Q: What surface of the target, a BrnT family toxin, does this nanobody cover?

Target sequence: MEFEWDPAKDALNIEKHGIAFEDAEDVFADPERLAEDSTKPEFGEERRRAIGRLGPNVVTVVFTDRNGRRRIISARRADKHERARYDERSETPT

Starting nanobody sequence: DVQLVESGGGLVQPGGSLRLSCAASESLSSVKVVAWYRQGPGEQRELVAVIYSDGSTWYADSVKGRFTISRDNAKNMVYLLMSNLRPEDTAVYYCNRFIFAPWGQGTQVTVSS

Predicted structure:
Amino acid sequence: MEFEWDPAKDALNIEKHGIAFEDAEDVFADPERLAEDSTKPEFGEERRRAIGRLGPNVVTVVFTDRNGRRRIISARRADKHERARYDERSETPT
Amino acid sequence: DVQLVESGGGLVQPGGSLRLSCAASESLSSVKVVAWYRQGPGEQRELVAVIYSDGSTWYADSVKGRFTISRDNAKNMVYLLMSNLRPEDTAVYYCNRFIFAPWGQGTQVTVSS
């Protein structure tokens, strides 16, 4: 899987959330990650959310797939609800 | 787990230069992203510069053109070369992998005449 992102958005994500998108790639290597549909009408494109591990932390990554590449849009520490869902290790696709 | 230790701070006059070092306790080649941060007196910690696994970089506007981040995976080192220093650059400087990873002691840089 080949990853891409906007460098300006990556810098903003580091400032706001303390997570670089290159490090956030690790979430997709987590076999227990959760996947959700995160598409909003105002964006005009399909977006998905993955909840998985980055080191000892649970992180939520918003991304889209196009042209055989995965574009990372945002990455942040999972909130309490998302972490609880991850800890239950749901296998249900969303 | 890779631990990062800062060094190389000191007292320097305005317009001077200083090179900070960030030493990794284990192989730096297993670490994708390293960043330098700083915290001035009474201020929040702020992002200064980022270096990625491929050697590409990013800089905050306040230091762009004056600071250069680099990495040497063979020596397990990340550097911050600071040039044309100003009193506003006075801070404790930290290197870290993630904002929620443990912070080191930092290294003090003081720019004063």

A: It covers an acid-rich helical face that includes D10, A11, I14, E15, E22, D23, E25 and D26, the loop from G18 to A20, and nearby strand residues such as L54, N57 and R77. All structures and binding effects discussed here are computed predictions, not measurements. Numbering is sequential along each chain, rather than by an antibody scheme.

Q: What do S30N in the binder's CDR1 and W58R in its CDR2 do together?

A: The pair is predicted to improve binding, and both edits carry forward. Binder position 30 has no lasting target contact before or after, and R58 lies against target A11 just as tryptophan does. Arginine might suit the acidic surroundings, but no salt bridge appears, so the contacts leave the gain unexplained.

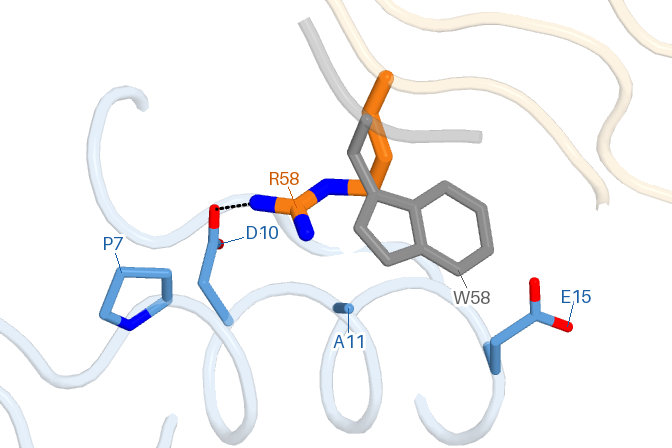
W58R near target P7, D10, A11 and E15, with the old side chain gray, the new one orange and target residues blue. Here and below, any dashes link polar atoms that lie close in one sampled model; the text counts only contacts that most of the models share.

Q: From there, what about K32Y in CDR1 with F100A in CDR3?

A: This design is predicted to impair binding severely and is dropped. Binder K32 forms salt bridges with target E25 and D26, while F100 rests on target I19, N57, V59 and R77. The edits remove a complementary charge and a broad nonpolar surface. The variant has no reliable placement on the target, so the cost cannot be divided between them.

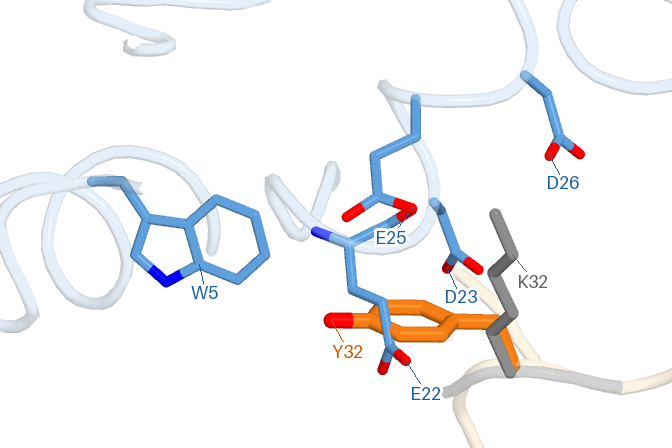
K32Y laid onto the earlier design's pose, near target W5, E22, D23, E25 and D26.

Q: Suppose R58W restores the tryptophan, alongside F98M in CDR3?

A: That is predicted to improve binding, giving a new best design so far. Binder position 58 still meets target A11, but position 98 trades target L54 for I14 and G18. The pose shifts: binder I99 gains target I19 as F100 leaves it, and K32 reaches target D23. Flexible methionine may let CDR3 settle more comfortably, though neither edit is tested alone.

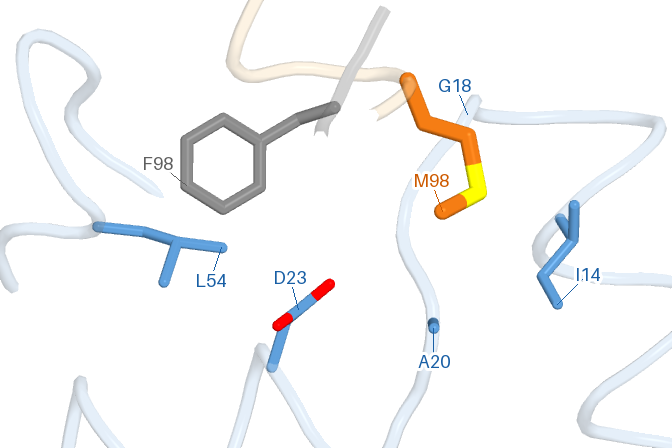
F98M among target I14, G18, A20, D23 and L54.

Q: What does K32A do on its own?

A: It is predicted to impair binding, so lysine stays. Alanine still touches target E22 but loses D23 and the salt bridges with E25 and D26. Since nothing else is edited, this suggests that a long, positively charged side chain is useful over the acidic cluster.

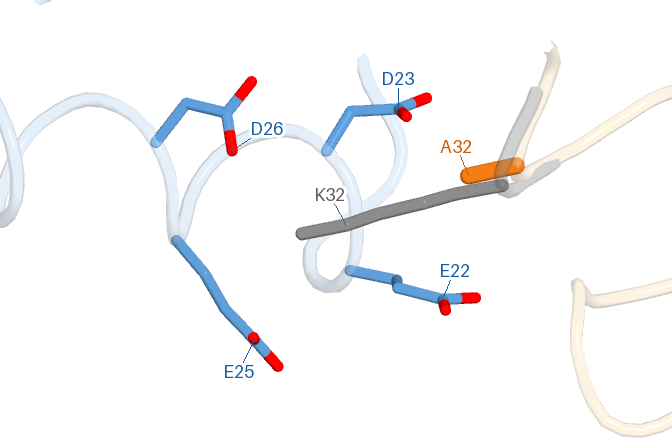
K32A beside target E22, D23, E25 and D26.

Q: How about S53W in CDR2 with I99S in CDR3?

A: Together they are predicted to impair binding greatly, and neither is kept. Binder S53 hydrogen-bonds to target E22 through both side chain and backbone. I99 makes backbone hydrogen bonds to target G18 and N57 and nestles against I19, L54, N57 and R77. Tryptophan may crowd the first site and serine underfill the second, but the variant's position is too uncertain to tell.

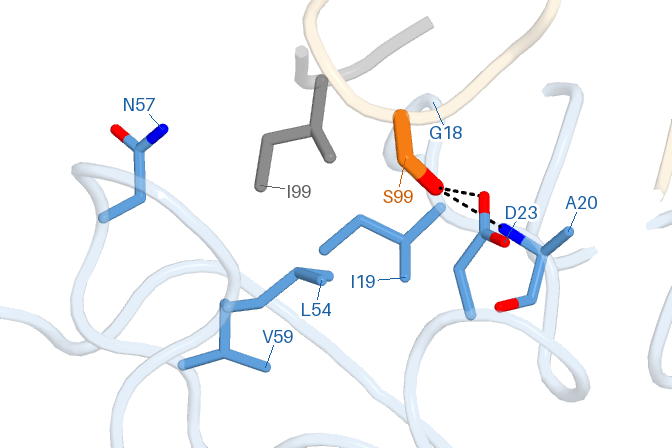
I99S with target G18, I19, A20, D23, L54, N57 and V59.

Q: And K32E combined with S53Y?

A: This pair, too, is predicted to impair binding severely and is set aside. No dependable pose emerges, so the explanation rests on chemistry. Glutamate would bring negative charge toward target E25 and D26, where lysine is attracted, and tyrosine would put a large ring where serine bonds closely to target E22.

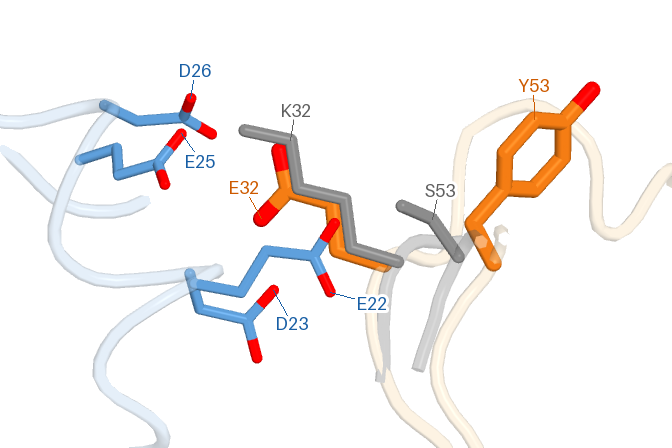
K32E and S53Y laid onto the earlier design's pose, near target E22, D23, E25 and D26.

Q: What happens with V33S in CDR1 and F100P in CDR3?

A: The design is predicted to impair binding and is not adopted. Binder V33 lies against target A20, E22 and D23, whereas serine hydrogen-bonds to the two acids. Position 100 moves from target D23, L54 and G55 to I19 and N57, gaining a backbone hydrogen bond to N57 as binder I99 loses its own. New hydrogen bonds need not pay for lost nonpolar contact, perhaps because polar groups must first shed water.

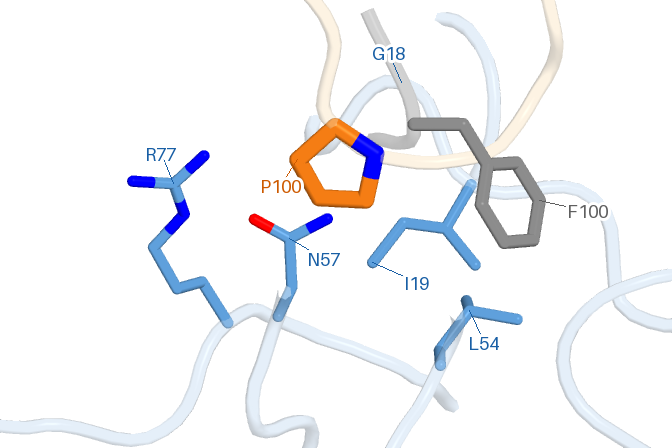
F100P, with the old binder laid onto the new pose, near target G18, I19, L54, N57 and R77.

Q: What if F100P comes with Y52W in CDR2 instead?

A: That combination is predicted to impair binding greatly, and it is discarded. Like tyrosine, binder W52 hydrogen-bonds to target D10, and it also touches I14 and E22. However, P100 meets only target R77, and binder I99 loses its backbone hydrogen bonds to target G18 and N57. Proline may distort CDR3, though the larger ring at 52 could contribute.

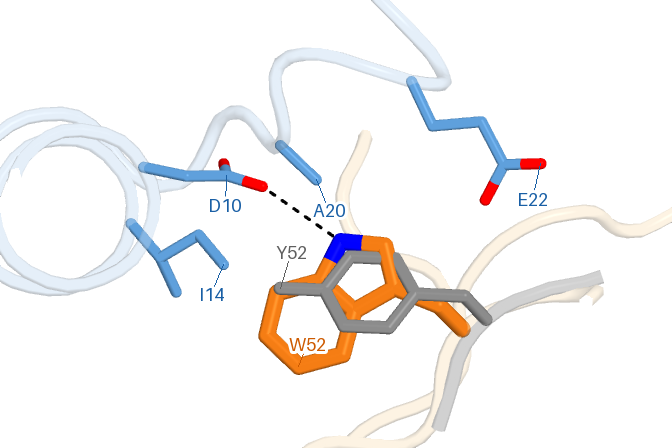
Y52W beside target D10, I14, A20 and E22.

Q: How do Y52T and I99Y fare?

A: They are predicted to impair binding, leaving the best design so far unchanged. The short threonine loses target D10 and only grazes E22. Binder Y99 touches target G18 but gives up isoleucine's backbone hydrogen bonds and its other contacts. Binder L47 also leaves target I14 and E15, and binder D61 comes near the like-charged E15, suggesting a wider disturbance.

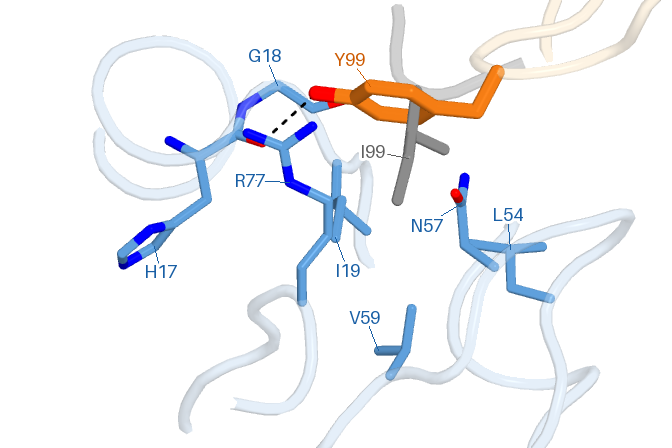
I99Y among target H17, G18, I19, L54, N57, V59 and R77.

Q: What about V50F alone, in CDR2?

A: This edit is predicted to improve binding and joins the best design so far. Valine touches only target I14, while phenylalanine spans D10, A11 and I14. Binder L47 gains target A11, and Y52 gains contact and a hydrogen bond with target W5. The ring probably fills spare room along the helix, outweighing binder I99's lost hydrogen bond to target N57 and F100's lost contact with target G55.

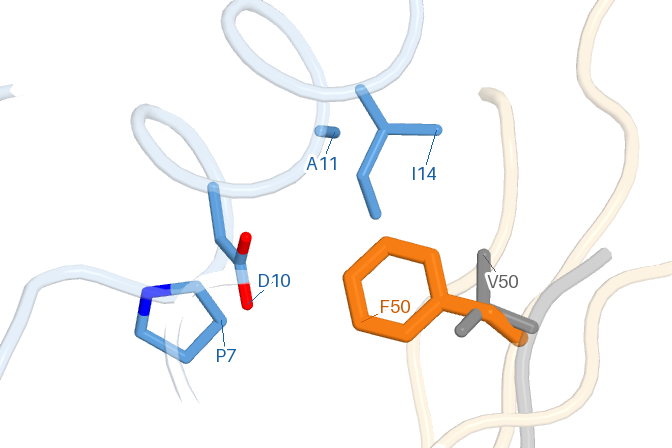
V50F beside target P7, D10, A11 and I14.

Q: With F50 in place, what do M98R and I99E do in CDR3?

A: They are predicted to impair binding, so methionine and isoleucine remain. Binder R98 leaves target I14 and G18 and only brushes D23, D26, L54 and G55, without a salt bridge. E99 touches target G18 but loses the backbone hydrogen bond there, along with I19, L54, N57 and R77. Charged side chains seem poorly suited to this partly hydrophobic patch, at least as a pair.

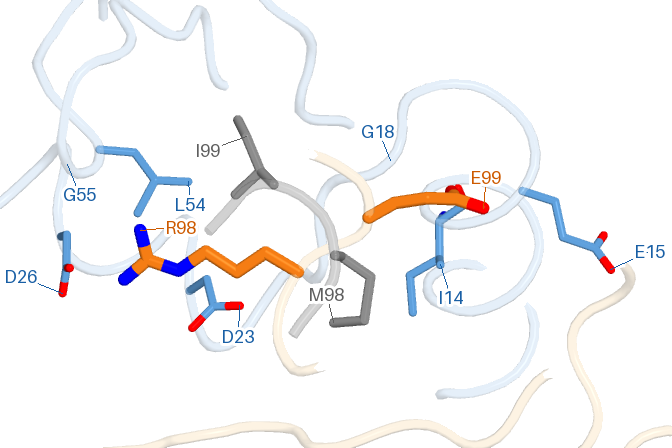
I99E and M98R, with the old binder laid onto the new pose, near target I14, E15, G18, D23, D26, L54 and G55.

Q: And Y52M with W58L, both in CDR2?

A: This design is predicted to impair binding sharply and is dropped. Binder L58 keeps tryptophan's contacts with target P7 and A11. M52 still touches target W5 and E22, but loses the hydrogen bonds to W5 and D10, and binder F50 also parts from target D10. The missing tyrosine hydroxyl is a plausible cause, although leucine's smaller surface may matter too.

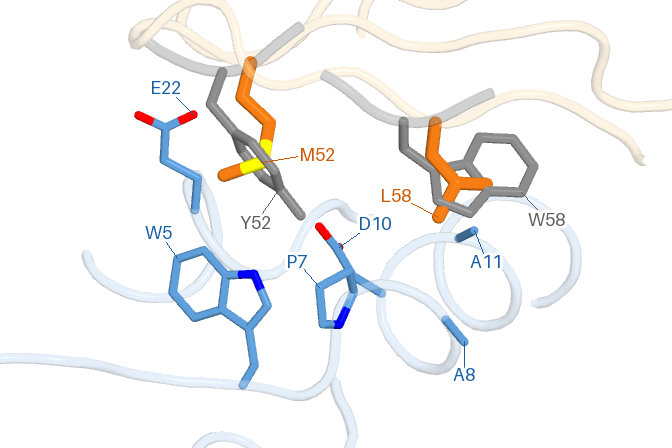
Y52M and W58L near target W5, P7, A8, D10, A11 and E22.

Q: What comes of Y52F with S53Y?

A: The two are predicted to impair binding greatly and are not retained. Phenylalanine keeps the ring but lacks the hydroxyl that bonds to target W5 and D10, while tyrosine at 53 replaces the small partner of target E22. With no trustworthy pose for the variant, either change or both could be responsible.

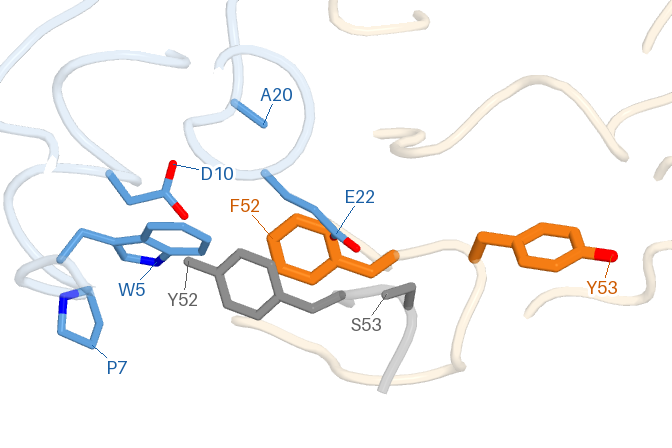
Y52F and S53Y near target W5, P7, D10, A20 and E22.

Q: How does V33H go with Y52W?

A: It is predicted to impair binding severely, and the pair is passed over. The binder's placement becomes uncertain. V33 sits against target A20 and E22, and Y52 also touches E22, so enlarging both side chains may overcrowd that area.

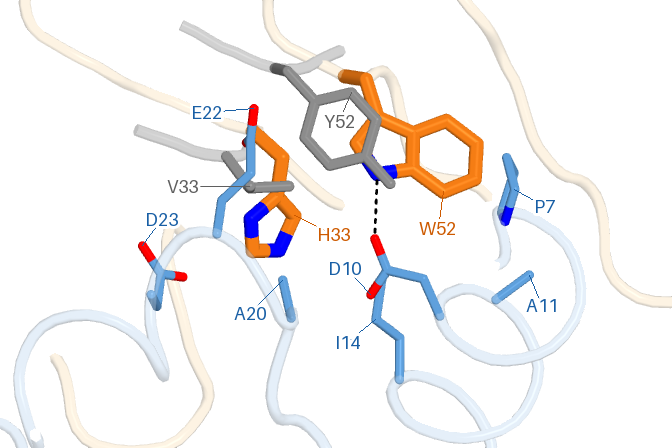
Y52W and V33H near target P7, D10, A11, I14, A20, E22 and D23.

Q: What about F50L and Y52R?

A: These edits are predicted to impair binding, so both aromatic residues stay. Binder L50 touches only target I14, losing D10 and A11. R52 forms a salt bridge with target D10 but gives up W5 and E22, and binder K32 loses its hydrogen bond to target E22's backbone. The favorable charge apparently cannot replace what the two rings supply.

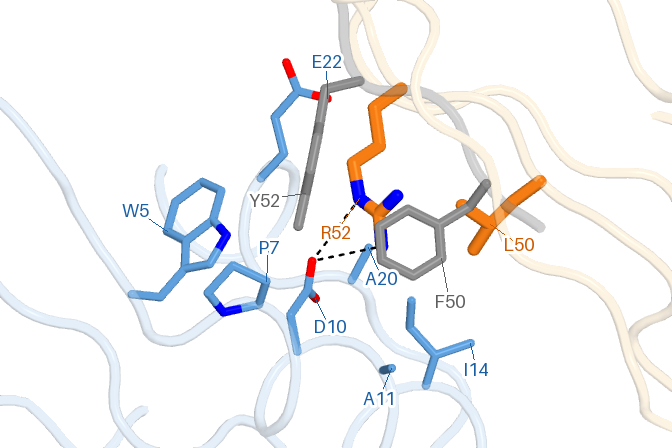
Y52R and F50L near target W5, P7, D10, A11, I14, A20 and E22.

Q: What does V33K do by itself?

A: It is predicted to impair binding greatly and is not kept. Lysine touches target I14 and A20 and hydrogen-bonds to E22 through its backbone, but makes no salt bridge despite the nearby acids. Binder M98 loses target G18, and I99 loses target I19 and N57. Compact, nonpolar valine seems to fit here in a way that also supports CDR3.

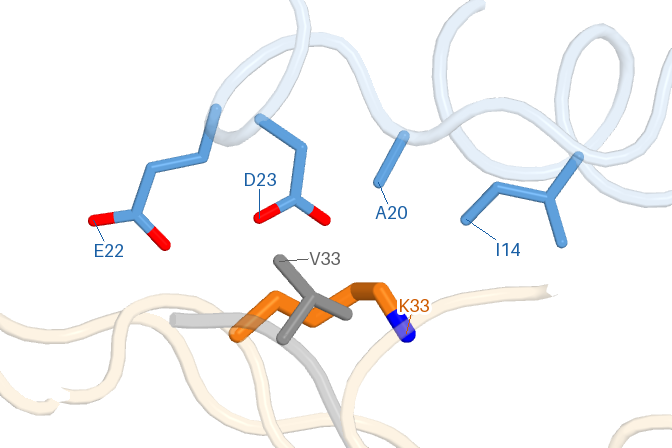
V33K among target I14, A20, E22 and D23.

Q: Which design is best overall?

A: The one carrying S30N, V50F and F98M. It is predicted to improve binding greatly over the start, with a confidently modelled interface. Of its edits, only V50F is assessed alone.

Final nanobody sequence: DVQLVESGGGLVQPGGSLRLSCAASESLSNVKVVAWYRQGPGEQRELVAFIYSDGSTWYADSVKGRFTISRDNAKNMVYLLMSNLRPEDTAVYYCNRMIFAPWGQGTQVTVSS

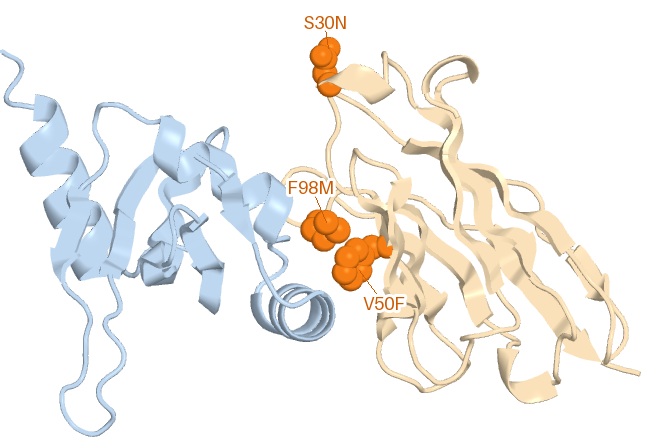
The whole final complex, with the target pale blue, the binder pale orange and side chains that differ from the start as orange spheres.

Q: What does this target want from a binder?

A: The predictions favor lysine at binder position 32 facing target E25 and D26, compact valine at 33 against target A20 and E22, and phenylalanine at 50 across target D10, A11 and I14. Single edits support those three choices.

Paired edits give less direct support for tyrosine at binder position 52, bonding to target W5 and D10, and small, polar serine at 53, bonding to target E22. Binder L47 and W58 add cover along the helix, though position 58 also accepts arginine. In CDR3, the predictions favor nonpolar M98, I99 and F100 over the target's loop and strands, with I99's backbone bonded to target G18.

They argue against removing the positive charge at binder position 32, adding bulk at 33 or 53, replacing Y52, and putting proline or charges at the tip of CDR3. Even on this acidic surface, positive charge appears useful only where it reaches an acid without disrupting the surrounding fit.